# A helical minibinder against Gimesia ribosome-binding factor A

The starting design was a three-helix minibinder of 79 residues, modelled against ribosome-binding factor A from Gimesia. Every structure and outcome here reflects a computed view of the interface, not a laboratory measurement.

Target sequence: MTSRRLAKIAQAILETVSTTILLHLRDPRISNVTVLHVDVAPDVQSAKIYISIMGDEKAKALCMHGLESAKGFIQSKIADRIQTRYTPVIKFVLDSSVKETTDALRLLDELQAERETEESAKEPSSVEEQGTDEES

Starting binder: QINIDDESERKQVRENLKYMFINLFRYTELLRERGLPEIADELYRELKRAARDFKNAKDVEEAIKIFKKLIRRITRILQ

A model of the two together, with the target as the first chain:
């Protein structure tokens, strides 16, 4: 299995799981969760879905419970999306290290404050490197 | 792909998107602290652009499109 094919499958799974959580799951326990990346096994029979959950240990446990309850539904959405011989069996893996080293809420708030300041100043300070993204 | 007819569902989708952005910004800080500042910077630039677009999105359908586009870019950066 080529690494390019595995990467395409991982991308499809990441998008499918992220949008399923966003659009199709209404379990109130499933909130504040983000898919960070997906590792697909070389035989394409399993995939690890690394997630971050914002909250304390109780919120993480509730969210993991909700995701486990929804696993079959999420699995069916993956099966609908990808055209592989096998639909990979998913496993949610909580990446707890994000919580230890990041003040993401504070960073996002600072980013919002910076945007409001830039809008008030009305300065086009973003320098676009046009032509560097010649789209493939 | 889903029709979102209910205003309560539309609100929930926007709230979930907000938390997904927050977590991704946290992830860039983690990448930087793990010694991957170039990847973190690239991801941060994409997130900042997408967050600006998300703030300006006129409806939830546009917000979803912005998020799907971001997901494709994240996967490319993190490959």
């Amino acid at each position: 299995m080529t690494s390019r094919r595995l990467a395409k499958i991982a991308q499809a799974i990441l998008e499918t799981v992220s949008t399923t959580i966003l659009l199709h799951l209404r379990d109130p326990r499933i909130s504040n969760v983000t898919v960070l990346h997906v590792d697909v096994a070389p035989d394409v029979q399993s995939a690890k879905i690394y997630i971050s959950i914002m909250g304390d240990e109780k919120a993480k446990a509730l969210c993991m419970h909700g995701l486990e309850s929804a696993k079959g539904f999420i699995q069916s959405k993956i099966a609908d999306r990808i055209q592989t011989r096998y639909t990979p069996v998913i496993k949610f893996v909580l990446d707890s290290s994000v919580k230890e080293t990041t003040d993401a809420l504070r960073l996002l708030d600072e980013l919002q404050a910076e945007r409001e300041t830039e809008e008030s100043a009305k300065e086009p300070s973003s320098v676009e490197e046009q032509g560097t993204d010649e789209e493939s | 792909q889903i029709n979102i007819d209910d205003e309560s569902e539309r609100k929930q989708v926007r709230e979930n998107l907000k938390y997904m952005f927050i977590n991704l910004f946290r992830y860039t800080e983690l990448l930087r602290e793990r010694g991957l500042p170039e990847i973190a910077d690239e991801l941060y630039r994409e997130l900042k652009r997408a967050a600006r677009d998300f703030k300006n999105a006129k409806d939830v359908e546009e917000a979803i499109k912005i998020f799907k586009k971001l997901i494709r870019r994240i996967t490319r950066i993190l490959q």

Helix 1 supplied most of the interface. Near its start, binder Glu9 formed a salt bridge with target Arg26, and Val13, Leu17 and Met20 gathered around target Leu22. Further along, binder Asn23 hydrogen-bonded to target Asn32 and Thr34, while Ile22 and Phe25 met the target's leucine-rich C-terminal helix. Helix 3 lay along the target from Gln11 to Leu23, and helix 2 made little contact.

Each mutant was built on, and compared with, the best design up to that point, called the template.

## Helix 1 and the binder's C-terminus

The model suggested that Leu30His left affinity for the target about where it was. Binder Leu30 had rested against target Ser97 and Val98. Histidine kept both contacts and added a hydrogen bond to Ser97 as the binder shifted, so this loop seemed to accept a polar neighbour without rewarding it here.

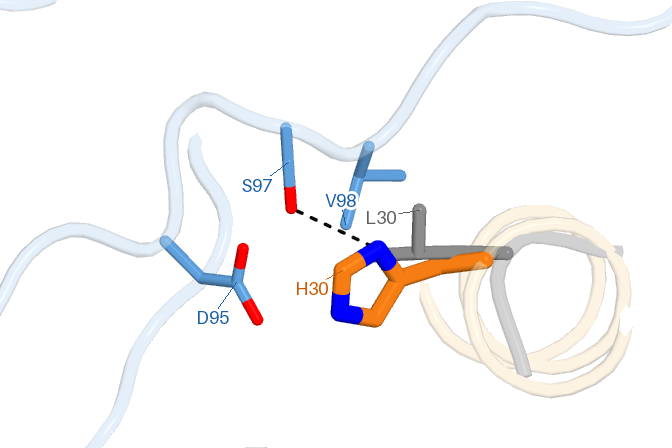
Leu30His near target Asp95, Ser97 and Val98, with the old binder overlaid on the new pose; close-ups show the old side chain in gray, the new in orange and target residues in blue. In every panel, a dashed line is a polar contact in that particular model; a bond that most other predictions lack is treated as absent in the text.

For Glu9Pro, the predicted verdict was an impaired binder. Glutamate had paired with target Arg26, and the mutant could not be placed reliably. Proline removes the charge and lacks a backbone amide hydrogen, so either the lost salt bridge or a disturbed helix 1 could have been responsible.

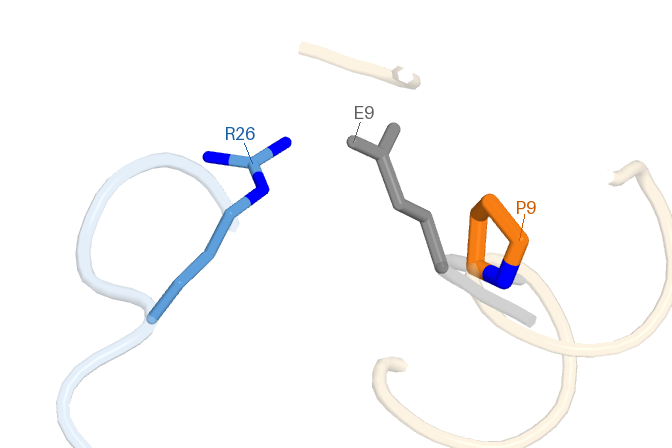
Glu9Pro near target Arg26, with the mutant overlaid on the template's pose.

Once Phe25Leu was introduced, the modelled interaction persisted at about the same strength. The binder repositioned, and the smaller side chain met target Ala104 and Leu108 instead of Leu107 and Leu111. Other hydrophobic contacts appeared, while binder Arg72 lost its salt bridge to target Glu15. An aromatic ring was apparently dispensable, but the template was kept.

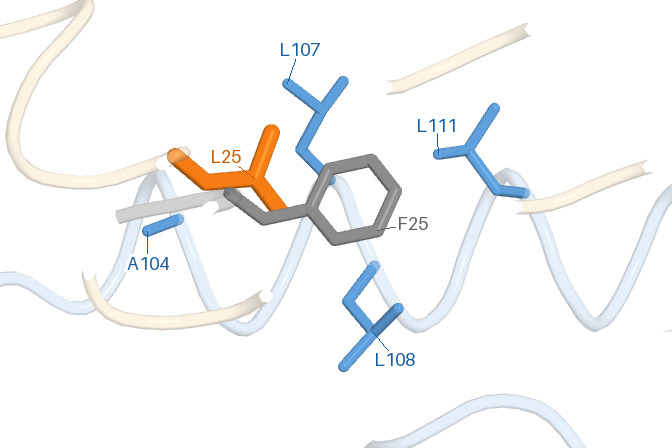
Phe25Leu among target Ala104, Leu107, Leu108 and Leu111.

With Arg34Gln and Gln79Asp together, predicted association was on par with the template. Binder Arg34 had made a salt bridge to target Asp95 and a hydrogen bond to Ser97, and the shorter, neutral glutamine kept neither. Asp79 only grazed target Ala7, which Gln79 had lain against. Binder Tyr19 gained contact with target Met54, and the salt bridge did not appear essential.

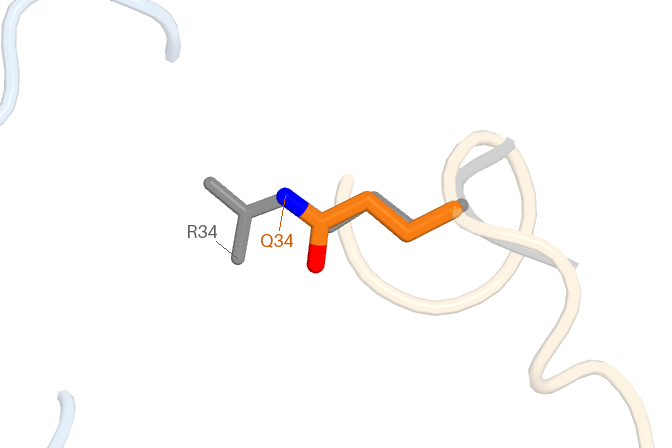
Arg34Gln, with the old binder overlaid on the new pose and no target residue near enough to draw.

The model suggested that Tyr27Leu lowered affinity. Binder Tyr27 had lain against target Leu36 and Val98, and with leucine no dependable arrangement of the complex emerged. Hydrophobicity alone was seemingly insufficient at this site, which may have needed the ring's reach and flat surface, or its hydroxyl.

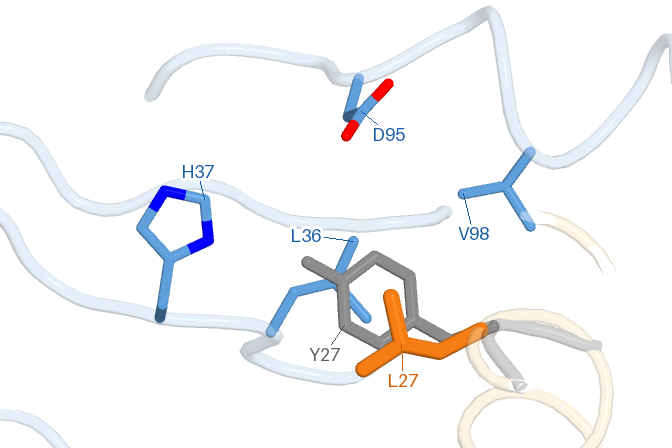
Tyr27Leu overlaid on the template's pose, near target Leu36, His37, Asp95 and Val98.

## Helices 1 and 2 along the target's C-terminal region

Lys55Leu was predicted to be an equivalent binder. Lys55, on helix 2, had sat against the similarly charged target Arg115. Leucine removed that pairing but only brushed target Gln112. In the shifted complex, binder Arg52 gained a salt bridge to target Glu114 while helix 1 lost contacts with target Val98 and Ala104, changes that may have cancelled out.

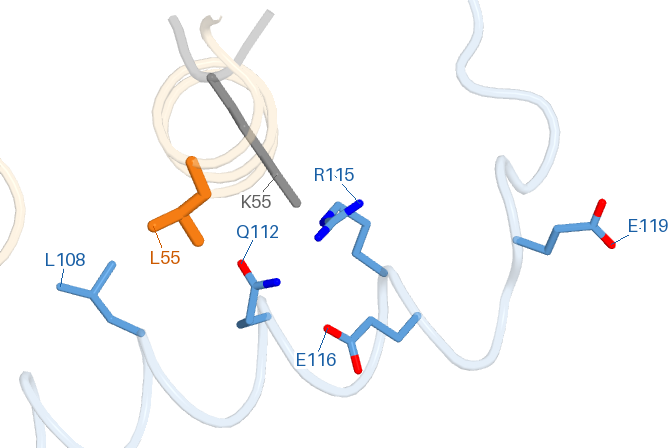
Lys55Leu near target Leu108, Gln112, Arg115, Glu116 and Glu119.

With Leu30Thr introduced, the predicted interaction strengthened, and this mutant became the template. Threonine touched target Ser97 and Val98 more lightly than leucine had. The binder resettled, bringing its Tyr19 against target Met54 and drawing its Val13 away from target Leu23. A small side chain may have allowed a better fit beside the loop. The Tyr19 contact was not a sufficient explanation, having also appeared in mutants that brought no gain.

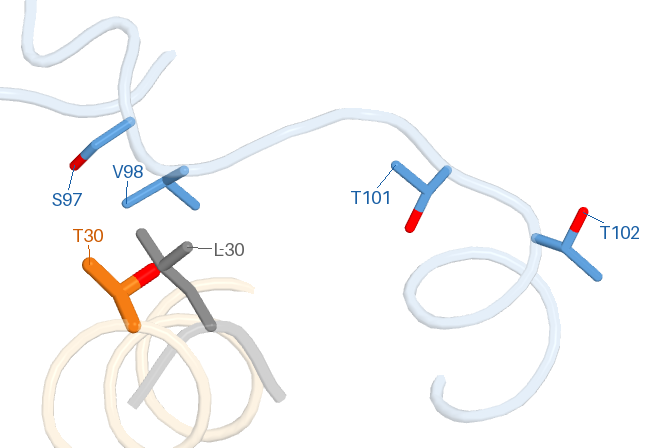
Leu30Thr beside target Ser97, Val98, Thr101 and Thr102.

For the binder carrying Val13Ala and Ile22Met, predicted association was strongly disfavored relative to the template. Binder Val13 had contacted target Leu22, and binder Ile22 target Leu108; the mutant had no trustworthy placement. Shrinking one branched side chain and making the other more flexible plausibly loosened both hydrophobic patches, though their shares could not be separated.

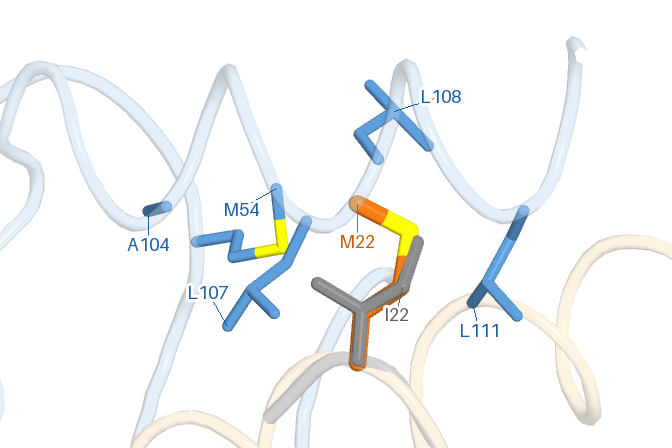
Ile22Met overlaid on the template's pose, near target Met54, Ala104, Leu107, Leu108 and Leu111.

According to the model, Lys55Arg left affinity essentially unchanged. The lysine now lay against target Glu114, whereas arginine contacted Leu111 and Gln112 and hydrogen-bonded to the Leu111 backbone. With leucine also neutral, binder position 55 looked like a tolerant edge of the interface.

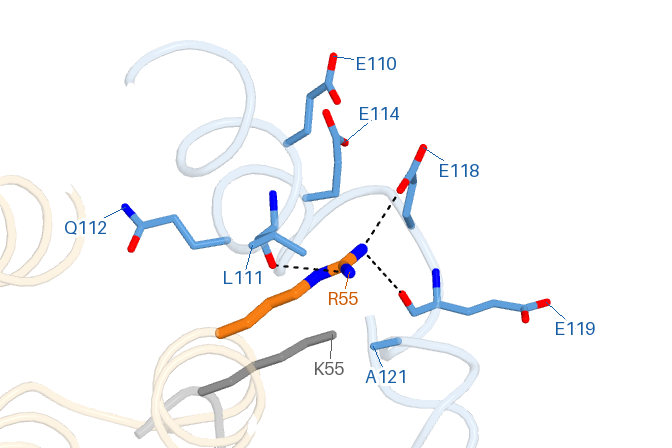
Lys55Arg near target Glu110, Leu111, Gln112, Glu114, Glu118, Glu119 and Ala121.

Phe25Leu combined with Ala51Ile was predicted to be an improved binder, and both mutations were carried forward. Binder Leu25 kept the phenylalanine's contact with target Leu107 and added Asp103 and Ala104. Ile51 also reached target Leu107, whereas alanine had made no lasting contact. The two aliphatic side chains probably fitted around that leucine together. Phe25Leu alone had been neutral, but on an earlier template, so the gain could not be assigned to Ala51Ile alone.

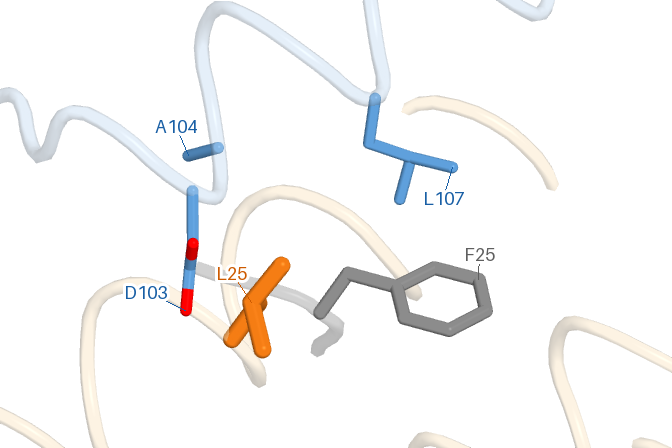
Phe25Leu against target Asp103, Ala104 and Leu107.

## The chain ends and the first half of helix 1

After Gln79Met was introduced, the computed interaction was about as strong as before. Methionine settled against target Ala7, which the binder's terminal glutamine had only skimmed. A small hydrophobic contact at a presumably mobile chain end seemed to count for little.

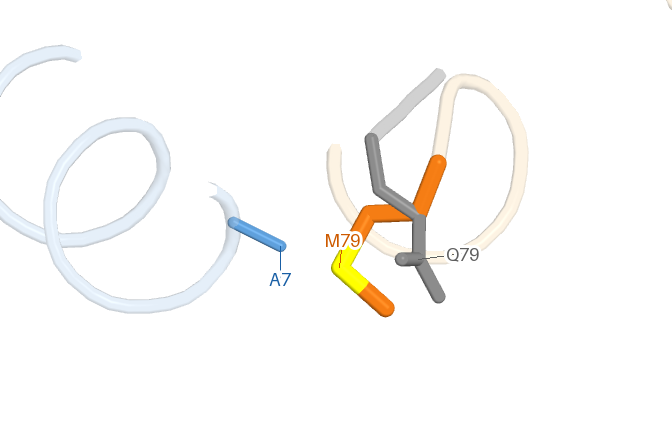
Gln79Met beside target Ala7.

The Arg10Ile mutant was on par with the template in predicted association. Neither side chain engaged the target consistently. Elsewhere, binder Ile2 gained a backbone hydrogen bond to target Leu23, while several binder lysines lost contacts, leaving no net benefit.

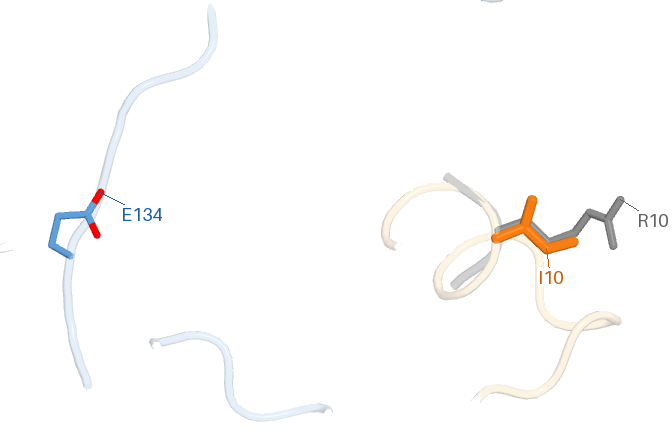
Arg10Ile with target Glu134.

The model suggested that Tyr19Glu with Phe54Leu reduced affinity. Binder Tyr19 had spanned target Asn32, Met54 and Leu108; glutamate hydrogen-bonded to the Asn32 backbone but abandoned the hydrophobic pair. Binder Leu54 lost the contact that phenylalanine had made with target Leu111. The binder also moved, breaking a hydrogen bond from its Tyr27 to target His37. Lost aromatic coverage at either site, or both, was a likely cause.

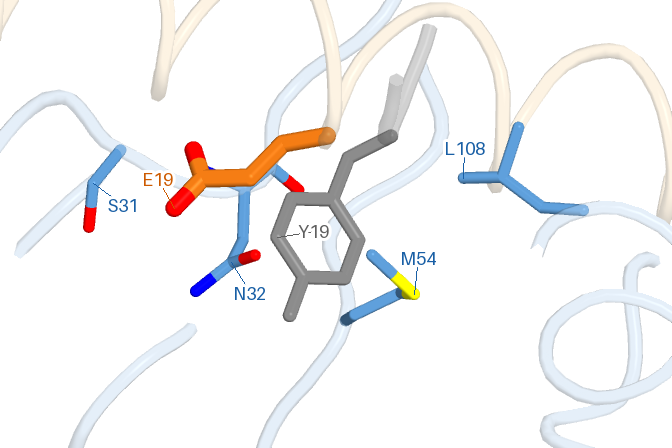
Tyr19Glu near target Ser31, Asn32, Met54 and Leu108.

For Ile2Leu with Asp59Asn, the prediction was an impaired binder. Binder Ile2 had fitted against target Leu23, which leucine scarcely reached, and position 59 stayed clear of the target in both forms. A new salt bridge from binder Glu33 to target Lys99 did not compensate. The looser fit at position 2 was one possible cause, but an effect of Asp59Asn on the binder's own loop could not be excluded.

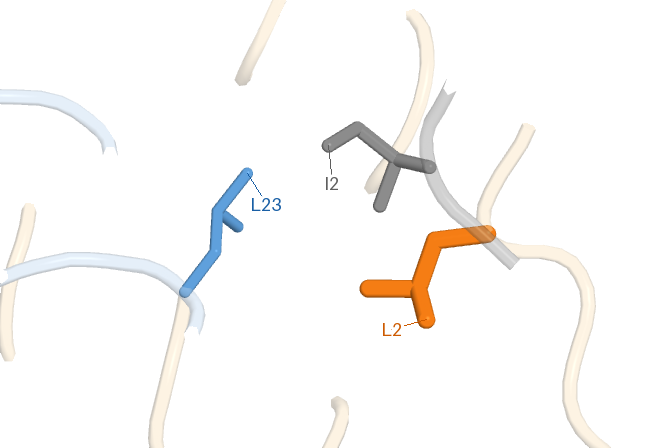
Ile2Leu beside target Leu23, with the old binder overlaid on the new pose.

With Val13Ile in place, the modelled interaction held roughly steady. Both side chains contacted target Leu22 and Leu23, although binder Arg26 lost some contacts farther along the helix. The patch apparently had room for an extra methylene group without needing it.

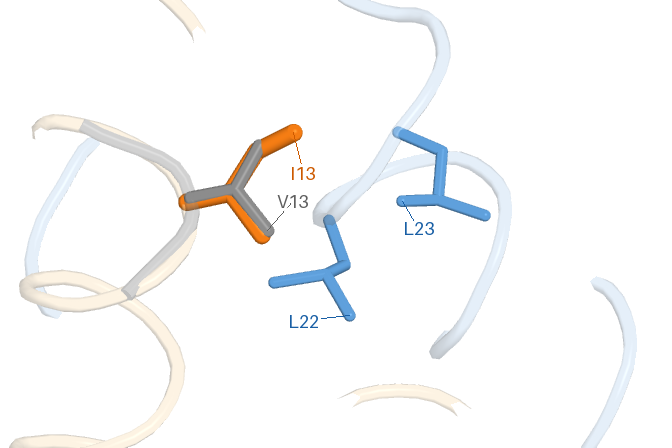
Val13Ile against target Leu22 and Leu23.

## Polar positions facing the target's loops and first helix

For the binder carrying Arg26Gln, predicted association was favored over the template, which it replaced. Arginine had stretched across target Met54, Val98 to Thr101 and Ala104, forming a salt bridge with Glu100. Glutamine kept only Lys99, Glu100 and Ala104. At the binder's C-terminus, Gln79 gained contacts with target Gln11, Leu14 and His37. The local losses did not explain the improvement, though a shorter, neutral residue may have let the whole binder sit better.

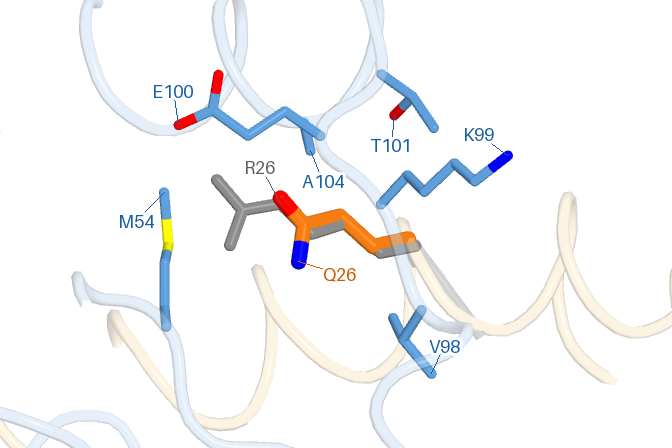
Arg26Gln near target Met54, Val98, Lys99, Glu100, Thr101 and Ala104.

The model suggested that Asn16Lys with Thr30Arg left affinity lower than before. Binder Asn16 had just grazed target Leu22, whereas lysine lay against it and hydrogen-bonded to the backbone of target Ile21, Leu22 and Leu25. Binder Arg30 traded threonine's contact with target Val98 for a hydrogen bond to Ser52 and a salt bridge to Asp95. However, binder Arg34 lost its bond to target Ser97, and Gln79 left target Gln11 and Leu14. The new polar bonds may have come at the expense of the wider fit.

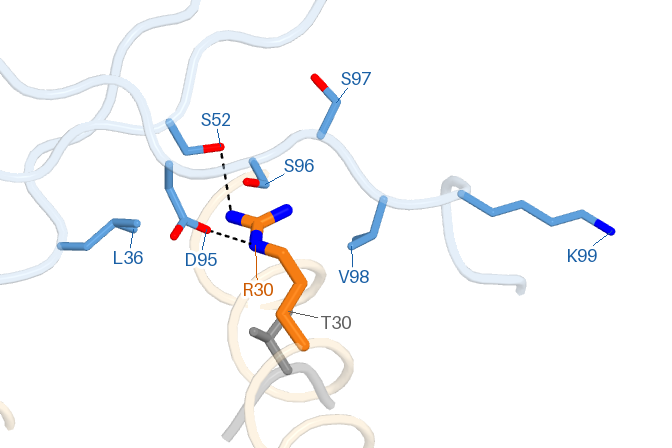
Thr30Arg near target Leu36, Ser52 and Asp95 to Lys99.

Asn16Lys with Leu17Val was predicted to be an improved binder and became the template. Lys16 again outreached asparagine, contacting target Leu22 and Ser31 and bonding to the Ile21 and Leu25 backbone, where carbonyl oxygens suit its positive charge. Binder Val17 largely withdrew from target Leu22, while binder Gln1 and Ile2 gained backbone hydrogen bonds with target Arg26 and Leu23, respectively. Neither mutation was tested alone, but the shared lysine pointed to Thr30Arg as the likelier liability in the previous mutant.

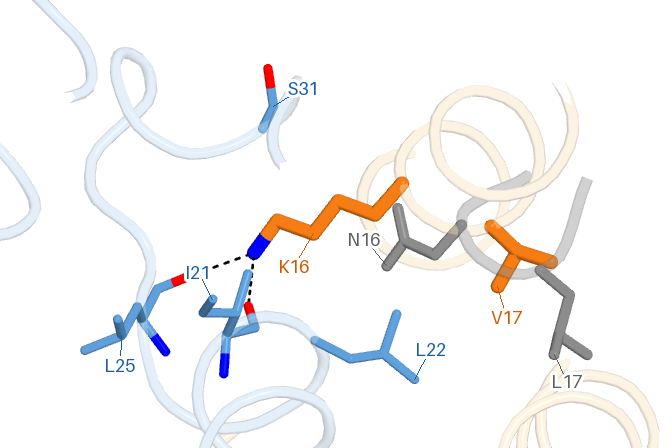
Asn16Lys and Leu17Val beside target Ile21, Leu22, Leu25 and Ser31.

Once Lys68Leu was introduced, the predicted interaction weakened. The helix 3 lysine had only skirted target Thr19 and Leu23, and leucine sat more firmly on Thr19. Although hydrophobic contacts grew elsewhere, the backbone hydrogen bonds of binder Gln1 and Ile2 disappeared, as did the packing of binder Asn23 against target Ser52. Those losses plausibly outweighed the local gain.

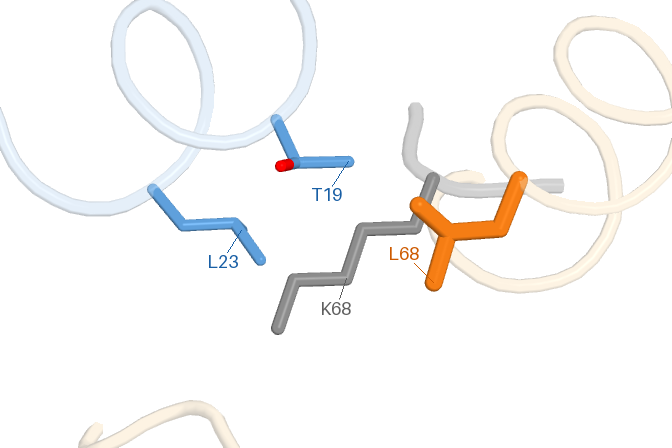
Lys68Leu near target Thr19 and Leu23.

## The resulting interface

The best design carried Asn16Lys, Leu17Val, Phe25Leu, Arg26Gln, Leu30Thr and Ala51Ile. It was predicted to bind far better than the starting design, with a confidently modelled interface.

Final binder: QINIDDESERKQVREKVKYMFINLLQYTETLRERGLPEIADELYRELKRAIRDFKNAKDVEEAIKIFKKLIRRITRILQ

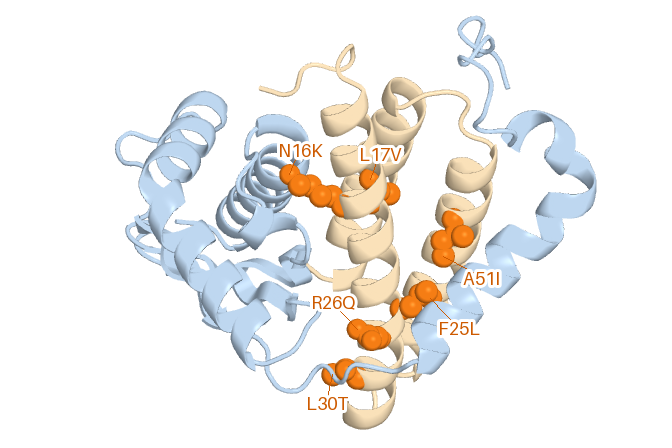
The final complex, with the target in pale blue, the binder in pale orange and side chains that differ from the start as orange spheres.

The predictions favored coverage of two hydrophobic patches. Target Leu22 and Leu23 took binder Ile2, Val13 (or isoleucine), Ile64 and Phe67. Target Met54 and the C-terminal leucines took binder Tyr19, Ile22, Leu25 and Ile51. Binder Tyr27, against target Leu36 and Val98, was best left aromatic.

Around these patches, the predictions favored keeping binder Glu9 opposite target Arg26, Lys16 (alongside Val17) reaching the target backbone, and Lys68 on helix 3. Binder Asn23 bonded to target Asn32 and Thr34 in both the starting and final designs, though it was never varied. Beside the target loop from Ser97 to Thr101, modest neutral side chains did best: glutamine at binder position 26 and threonine at 30. Positions 10, 55 and 79 tolerated the changes tried.

The predictions argued against proline at binder position 9 and leucine at 27 or 68. They also disfavored the paired changes at 13 and 22, 19 and 54, and 2 and 59, and probably arginine at 30. An added hydrogen bond or salt bridge was no guarantee of higher predicted affinity, and the fit of the whole binder appeared to matter more.